# A minibinder for a PqqD family chaperone

The binder covers a surface with two parts: a largely hydrophobic patch on the target's helices, and the adjoining face and edge of its strands. The target is a lasso peptide biosynthesis PqqD family chaperone from Bacillaceae. Nothing here has been tested at the bench: the structures and all effects on binding are computed.

Target sequence: MHSVHNLSVESMINRNLGFFASDMGGEKVLLSIDSGKYYNLGEIGGQIWDLIESKCSVNNLIETLTTEFAIEQDQCEVQVLEFLESLYKEGLIEIHEI

Starting binder, 93 residues: KNLNFKQLSRKELFKKAKDWYLEEVEEDVKESGDPIDIESFNRIKKLLDEIEENPKKIKKYEKEIDELLEILKDLSEEAYLEMKIFMRHMANQ

The binder's N-terminal loop lays Leu3 and Phe5 against the helical patch, then runs along a strand, forming backbone hydrogen bonds with target Asn40 and Tyr38. The binder's first and fourth helices cover the strand face around target Met24 and Leu31. Each variant is made from the best design so far and compared with it, and all swaps are in the binder.

## p.Phe5Lys and p.Gln7Ser

On this prediction, the pair would make binding far weaker. Before the swaps, loop residue Phe5 sits among target Tyr39, Leu41, Phe83, Ser86, Leu87 and Glu90, and Gln7 rests on Tyr39. Afterwards the binder cannot be placed reliably. A charge in that mostly nonpolar pocket is a plausible cause, but this variant cannot separate the two swaps.

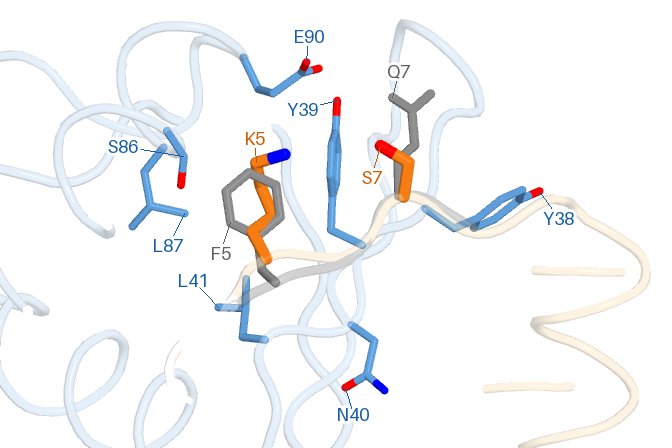
Swaps p.Phe5Lys and p.Gln7Ser near target Tyr39, Leu41 and Glu90, with old side chains gray, new ones orange and target residues blue. Dashes in these pictures mark polar contacts in a single prediction; only those that persist from model to model count as bonds in the text.

## p.Glu82Tyr

With p.Glu82Tyr in place, the target is predicted to be engaged about as well as by the best design so far. In the binder's fourth helix, a hydrogen bond to target Ser22 gives way to ring contacts with Phe20 and Ser22. The gain and loss may cancel, and glutamate stays.

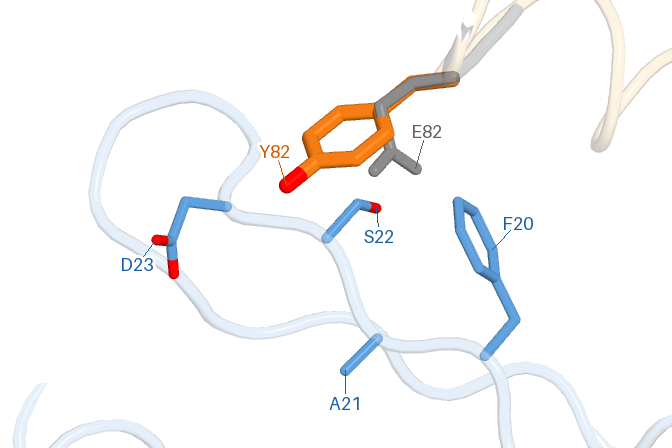
Swap p.Glu82Tyr beside target Phe20 and Ser22, with the old binder overlaid on the new pose.

## p.Lys1Phe

Put simply, p.Lys1Phe is expected to make this binder stick more tightly. Lysine offers only a backbone hydrogen bond to target Gln79, whereas phenylalanine lies against Ile44, Phe69, Ile71 and Gln79. The ring probably helps by burying nonpolar surface that lysine leaves unused. This becomes the best design so far.

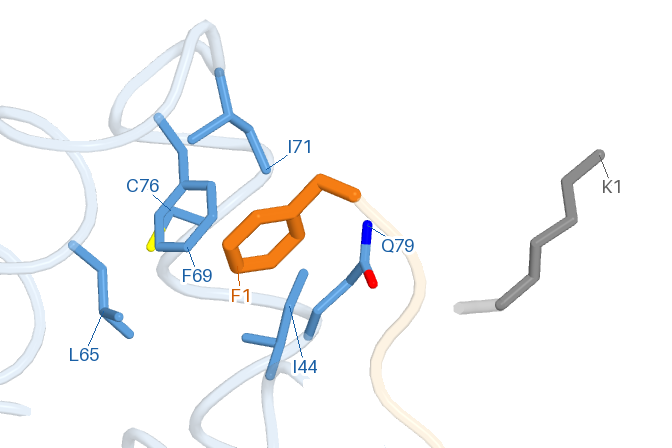
Swap p.Lys1Phe near target Ile44, Phe69, Ile71 and Gln79, with the old binder overlaid on the new pose.

## p.Lys16Phe and p.Trp20Leu

Predicted binding after these first-helix swaps is worse than that of the best design so far. Lys16 touches target Met24 and Val29 and forms a salt bridge with Glu27; phenylalanine keeps only Met24. Leu20 touches Met24, as tryptophan does, and adds Gly25. The lost polar contact or the smaller residue 20 could be responsible, and neither swap is kept.

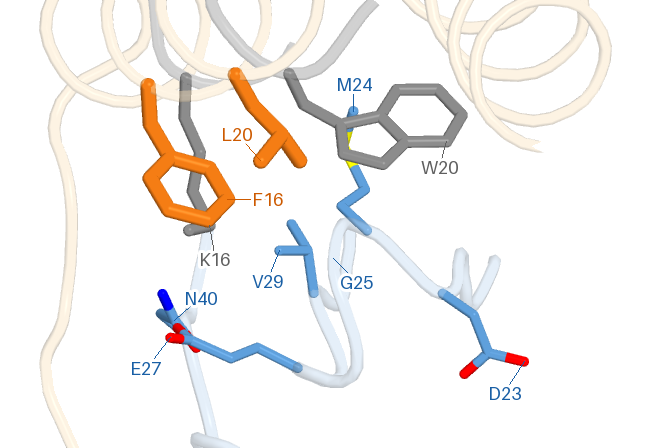
Swaps p.Lys16Phe and p.Trp20Leu near target Met24, Gly25, Glu27 and Val29.

## p.Lys60Glu

The p.Lys60Glu variant is predicted to bind about as well as the best design so far. This third-helix position makes no lasting contact with the target in either form, which probably explains why reversing its charge matters little. Lysine stays.

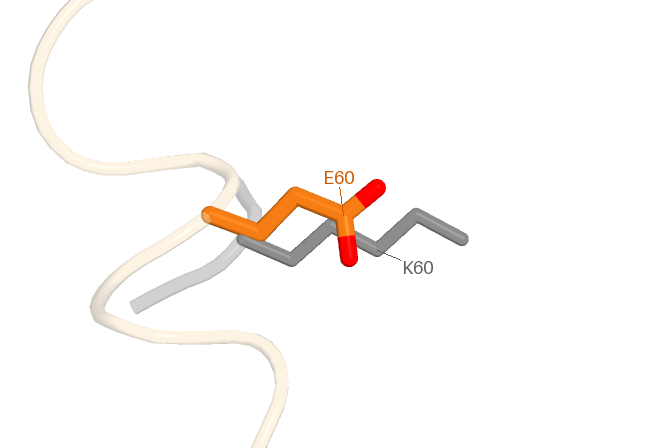
Swap p.Lys60Glu, with no target residue near enough to draw.

## p.Phe5Lys

On this prediction, p.Lys's arrival at position 5 would, even alone, make binding far weaker. The new side chain still lies against target Tyr39, Leu41 and Phe83, touches Leu87 and hydrogen-bonds to Ser86. Filling the pocket is evidently not enough: one hydrogen bond is unlikely to repay the cost of drawing a charge away from water. Phenylalanine stays.

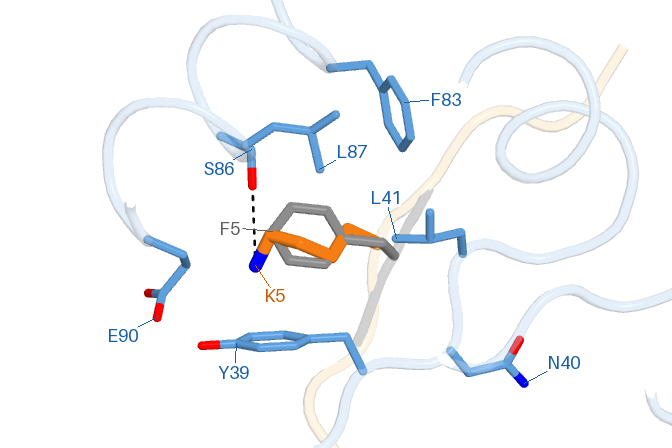
Swap p.Phe5Lys among target Tyr39, Leu41, Phe83, Ser86 and Leu87.

## p.Leu3Gln and p.Ala17Gly

With both swaps in place, predicted engagement is far worse than with the best design so far. Leu3 nestles among target Ile44, Ile48, Val80 and Phe83, its backbone bonded to Gln79; glutamine holds none of these contacts. Gly17 only grazes target Met24, which alanine rests against, and binder Phe1 loses target Phe69. Emptying the hydrophobic site seems the larger loss, though glycine may also loosen the first helix. Both swaps are dropped.

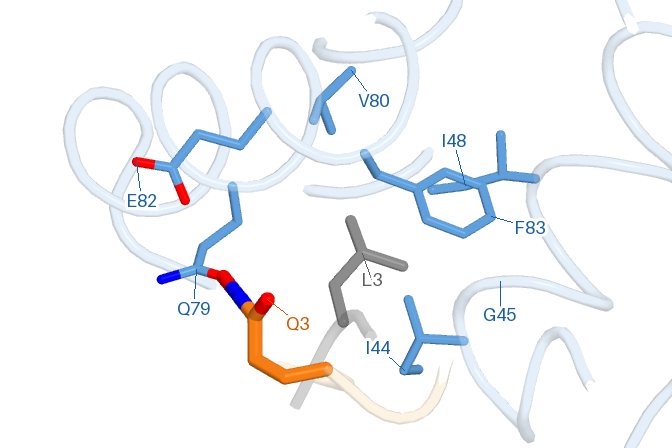
Swap p.Leu3Gln near target Ile44, Ile48, Gln79, Val80 and Phe83.

## p.Phe5Asp

Put simply, p.Phe5Asp is expected to make the binder stick far less tightly. The ring's pocket contacts give way to a complex with no trustworthy arrangement. A short carboxylate is costly to bury and may also be repelled by target Glu90. The swap is dropped.

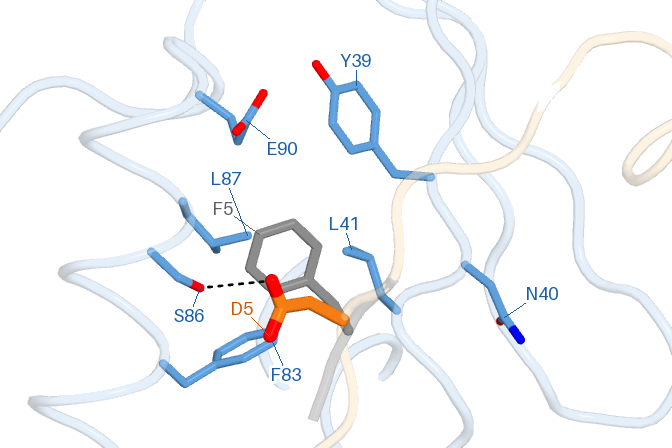
Swap p.Phe5Asp near target Tyr39, Leu41, Phe83 and Glu90.

## p.Ala17Met

Computed binding after p.Ala17Met is worse than that of the best design so far. Both side chains touch target Met24, but with methionine, binder Leu13 loses target Val29 and binder Phe86 loses Met24. The extra bulk may push the binder's helices off the strand face. Alanine stays.

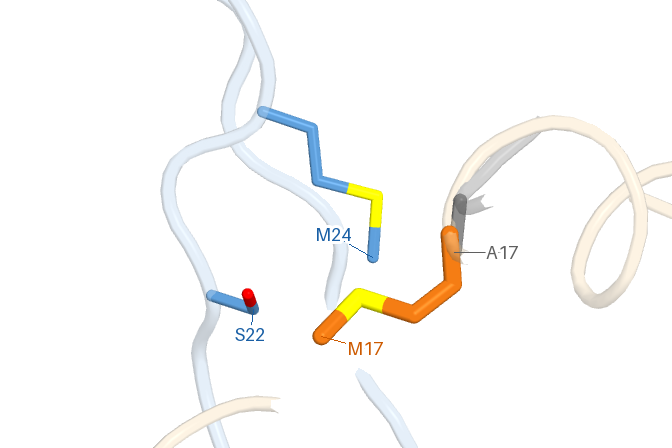
Swap p.Ala17Met beside target Ser22 and Met24.

## p.Gln7Asp

The p.Gln7Asp variant is judged, by computation, to bind worse than the best design so far. Glutamine rests on target Tyr39, while aspartate gives up that contact and brings a negative charge close to Glu90. Repulsion is a likely cause, and binder Leu13 and Phe86 also lose contacts on the strand face. Glutamine stays.

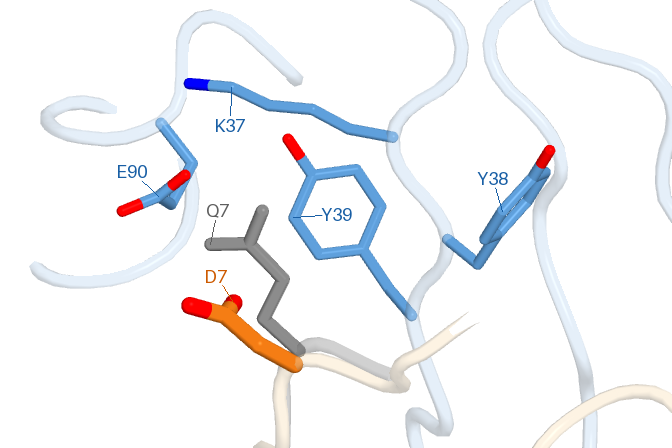
Swap p.Gln7Asp near target Tyr39 and Glu90.

## p.Phe5Val

On this prediction, p.Phe5Val would leave binding about the same. Valine keeps target Tyr39 and Leu41 and touches Leu87, but no longer reaches Phe83, Ser86 or Glu90. Taken with lysine and aspartate, this suggests that the pocket needs a nonpolar occupant more than a large or aromatic one. Phenylalanine stays.

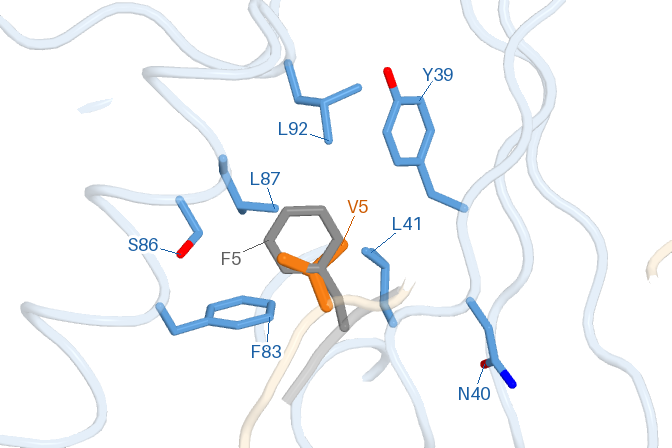
Swap p.Phe5Val among target Tyr39, Leu41, Phe83 and Leu87.

## p.Lys16Tyr

With p.Lys16Tyr in place, the target is engaged, in the model, about as well as by the best design so far. Tyrosine keeps target Met24 and Val29, and replaces the salt bridge with hydrogen bonds to Glu27 and the Met24 backbone. A neutral hydrogen-bond donor can apparently stand in for the charge. Lysine stays.

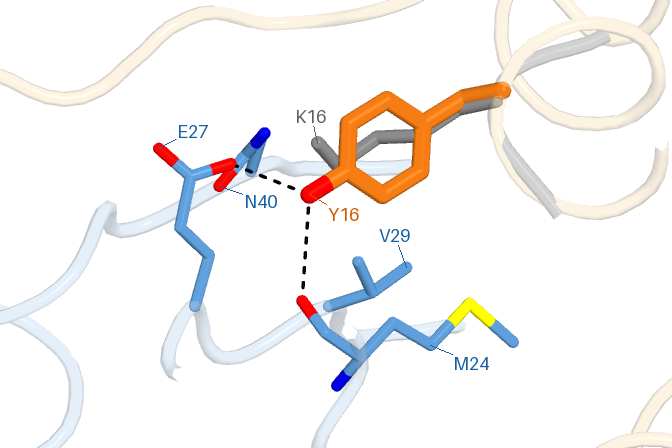
Swap p.Lys16Tyr near target Met24, Glu27 and Val29.

## p.Leu8Arg and p.Lys16Arg

Put simply, these swaps are expected to make the binder stick far less tightly. Leu8 lies against target Tyr38, Tyr39 and Asn40, and Lys16 pairs with Glu27; with two arginines, no dependable complex emerges. Arginine preserves the charge at 16, so position 8 is the likelier culprit, but neither swap is tested alone. Both are dropped.

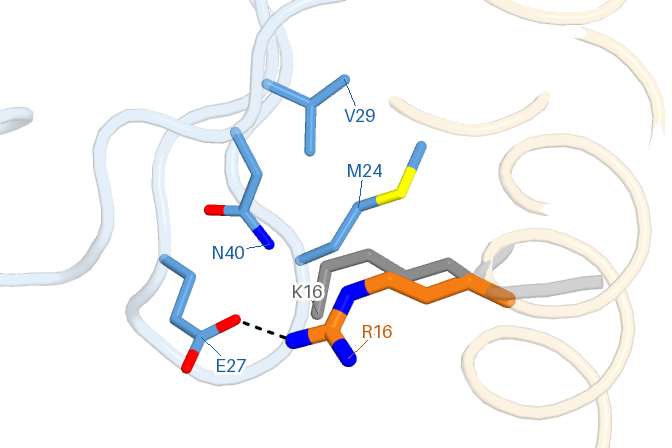
Swap p.Lys16Arg near target Met24, Glu27 and Val29.

## p.Asn4Lys and p.Leu13Ile

Predicted binding after this pair is better than that of the best design so far. Loop position 4 only brushes target Asn40, Leu41 and Phe83, before and after. In the first helix, Ile13 keeps target Val29 and Tyr38 but gives up Leu31, while binder Met90 gains Tyr38. These shifts do not clearly explain the gain, and neither swap can be credited alone. Both are carried forward.

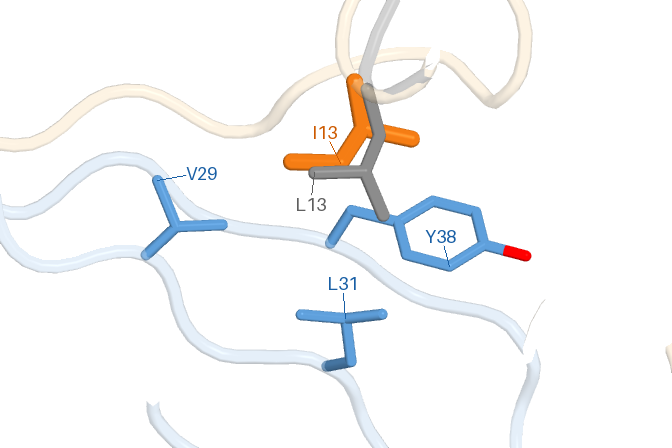
Swap p.Leu13Ile beside target Val29, Leu31 and Tyr38.

## p.Glu82Asp

The p.Glu82Asp variant is predicted to bind better than the best design so far. Aspartate keeps the hydrogen bond to target Ser22 and also settles against Phe20 and Ser22. Binder Lys16 gains a hydrogen bond to the target's Met24 backbone, though binder Phe86 loses Met24. The shorter side chain may allow a closer fit, combining the bond that glutamate offers with the packing that tyrosine offers. The swap is carried forward.

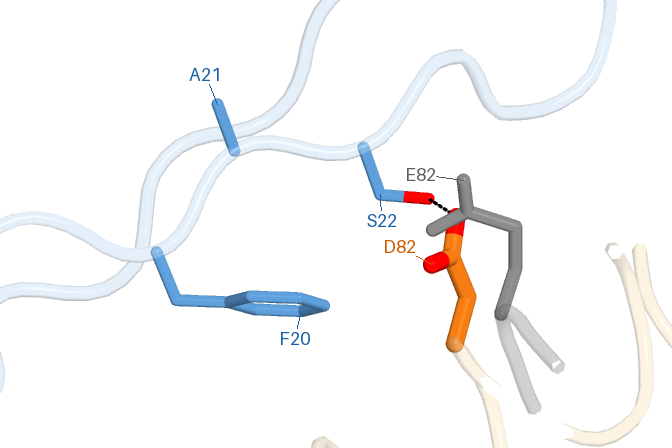
Swap p.Glu82Asp beside target Phe20, Ala21 and Ser22.

## p.Leu8Phe

On this prediction, p.Leu8Phe would make binding weaker. The backbone hydrogen bond to target Tyr38 survives, as do contacts with Tyr38 and Asn40, but the contact with Tyr39 goes. A flat, rigid ring may fit this strand less well than branched leucine, which stays.

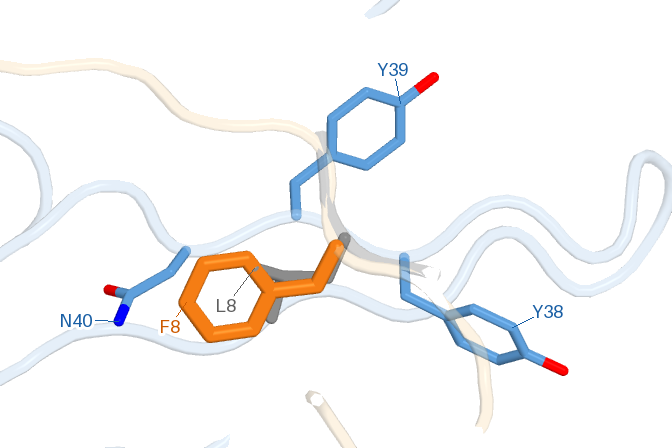
Swap p.Leu8Phe along target Tyr38, Tyr39 and Asn40.

## p.Asp82Lys

With p.Asp82Lys in place, predicted engagement is worse than with the best design so far. Lysine reaches the backbone of target Asp23 but abandons Phe20 and Ser22, and binder His89 loses target Ile33. Every other residue tried here contacts Ser22, so leaving that spot probably costs more than the new hydrogen bond returns. Aspartate stays.

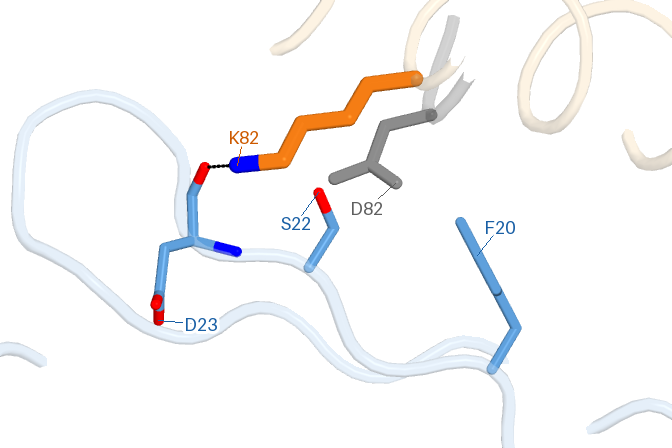
Swap p.Asp82Lys near target Phe20, Ser22 and Asp23.

## p.Leu3Ile and p.Gln93Phe

Put simply, this pair is expected to leave the binder sticking about as tightly as before. Ile3 reproduces all of leucine's contacts. At the C-terminus, glutamine only skims the target, whereas Phe93 lies against target Ile33, Asp34, Ser35 and Gly36. That partly polar stretch may offer a ring little reward, though opposing effects of the two swaps cannot be excluded. Neither is kept.

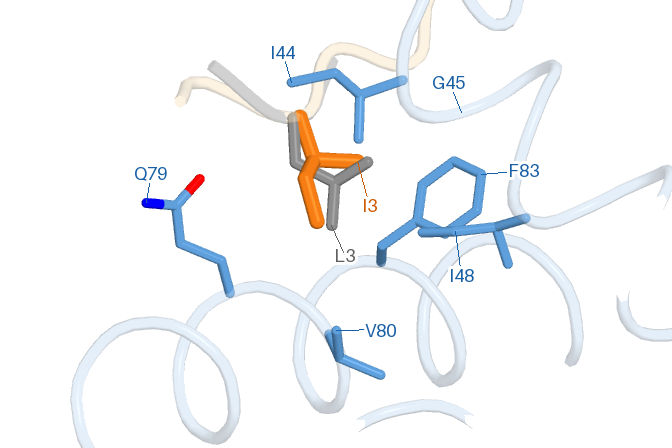
Swap p.Leu3Ile among target Ile44, Ile48, Val80 and Phe83.

## The resulting design

The best design overall carries p.Lys1Phe, p.Asn4Lys, p.Leu13Ile and p.Glu82Asp. It is predicted to bind far better than the starting binder, and its interface is modelled with confidence.

Final sequence: FNLKFKQLSRKEIFKKAKDWYLEEVEEDVKESGDPIDIESFNRIKKLLDEIEENPKKIKKYEKEIDELLEILKDLSEEAYLDMKIFMRHMANQ

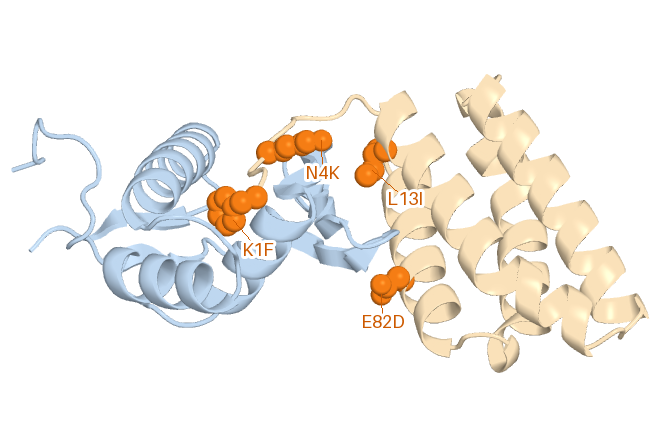
The whole final complex, with the target pale blue, the binder pale orange and side chains that differ from the start as orange spheres.

## What this target wants from a binder

The predictions favor three hydrophobic side chains along the binder's N-terminal loop. Phenylalanine at 1 covers target Ile44, Phe69 and Ile71. Leucine at 3, or apparently isoleucine, fills the site beside target Ile48 and Val80. Phenylalanine or valine at 5 occupies the pocket by target Tyr39 and Leu41. The loop then pairs its backbone with target Asn40 and Tyr38, with neutral glutamine at 7 and leucine at 8.

On the strand face, they favor small alanine at 17 against target Met24, a donor such as lysine or tyrosine at 16 for target Glu27, and aspartate at 82 for target Phe20 and Ser22. Lys4 and Ile13 are supported only as a pair.

They argue against a charge of either sign at 5, an acid at 7, a phenyl ring at 8, extra bulk at 17 and lysine at 82. A polar residue at 3 and arginine at 8 also look risky, although each appears only alongside another swap.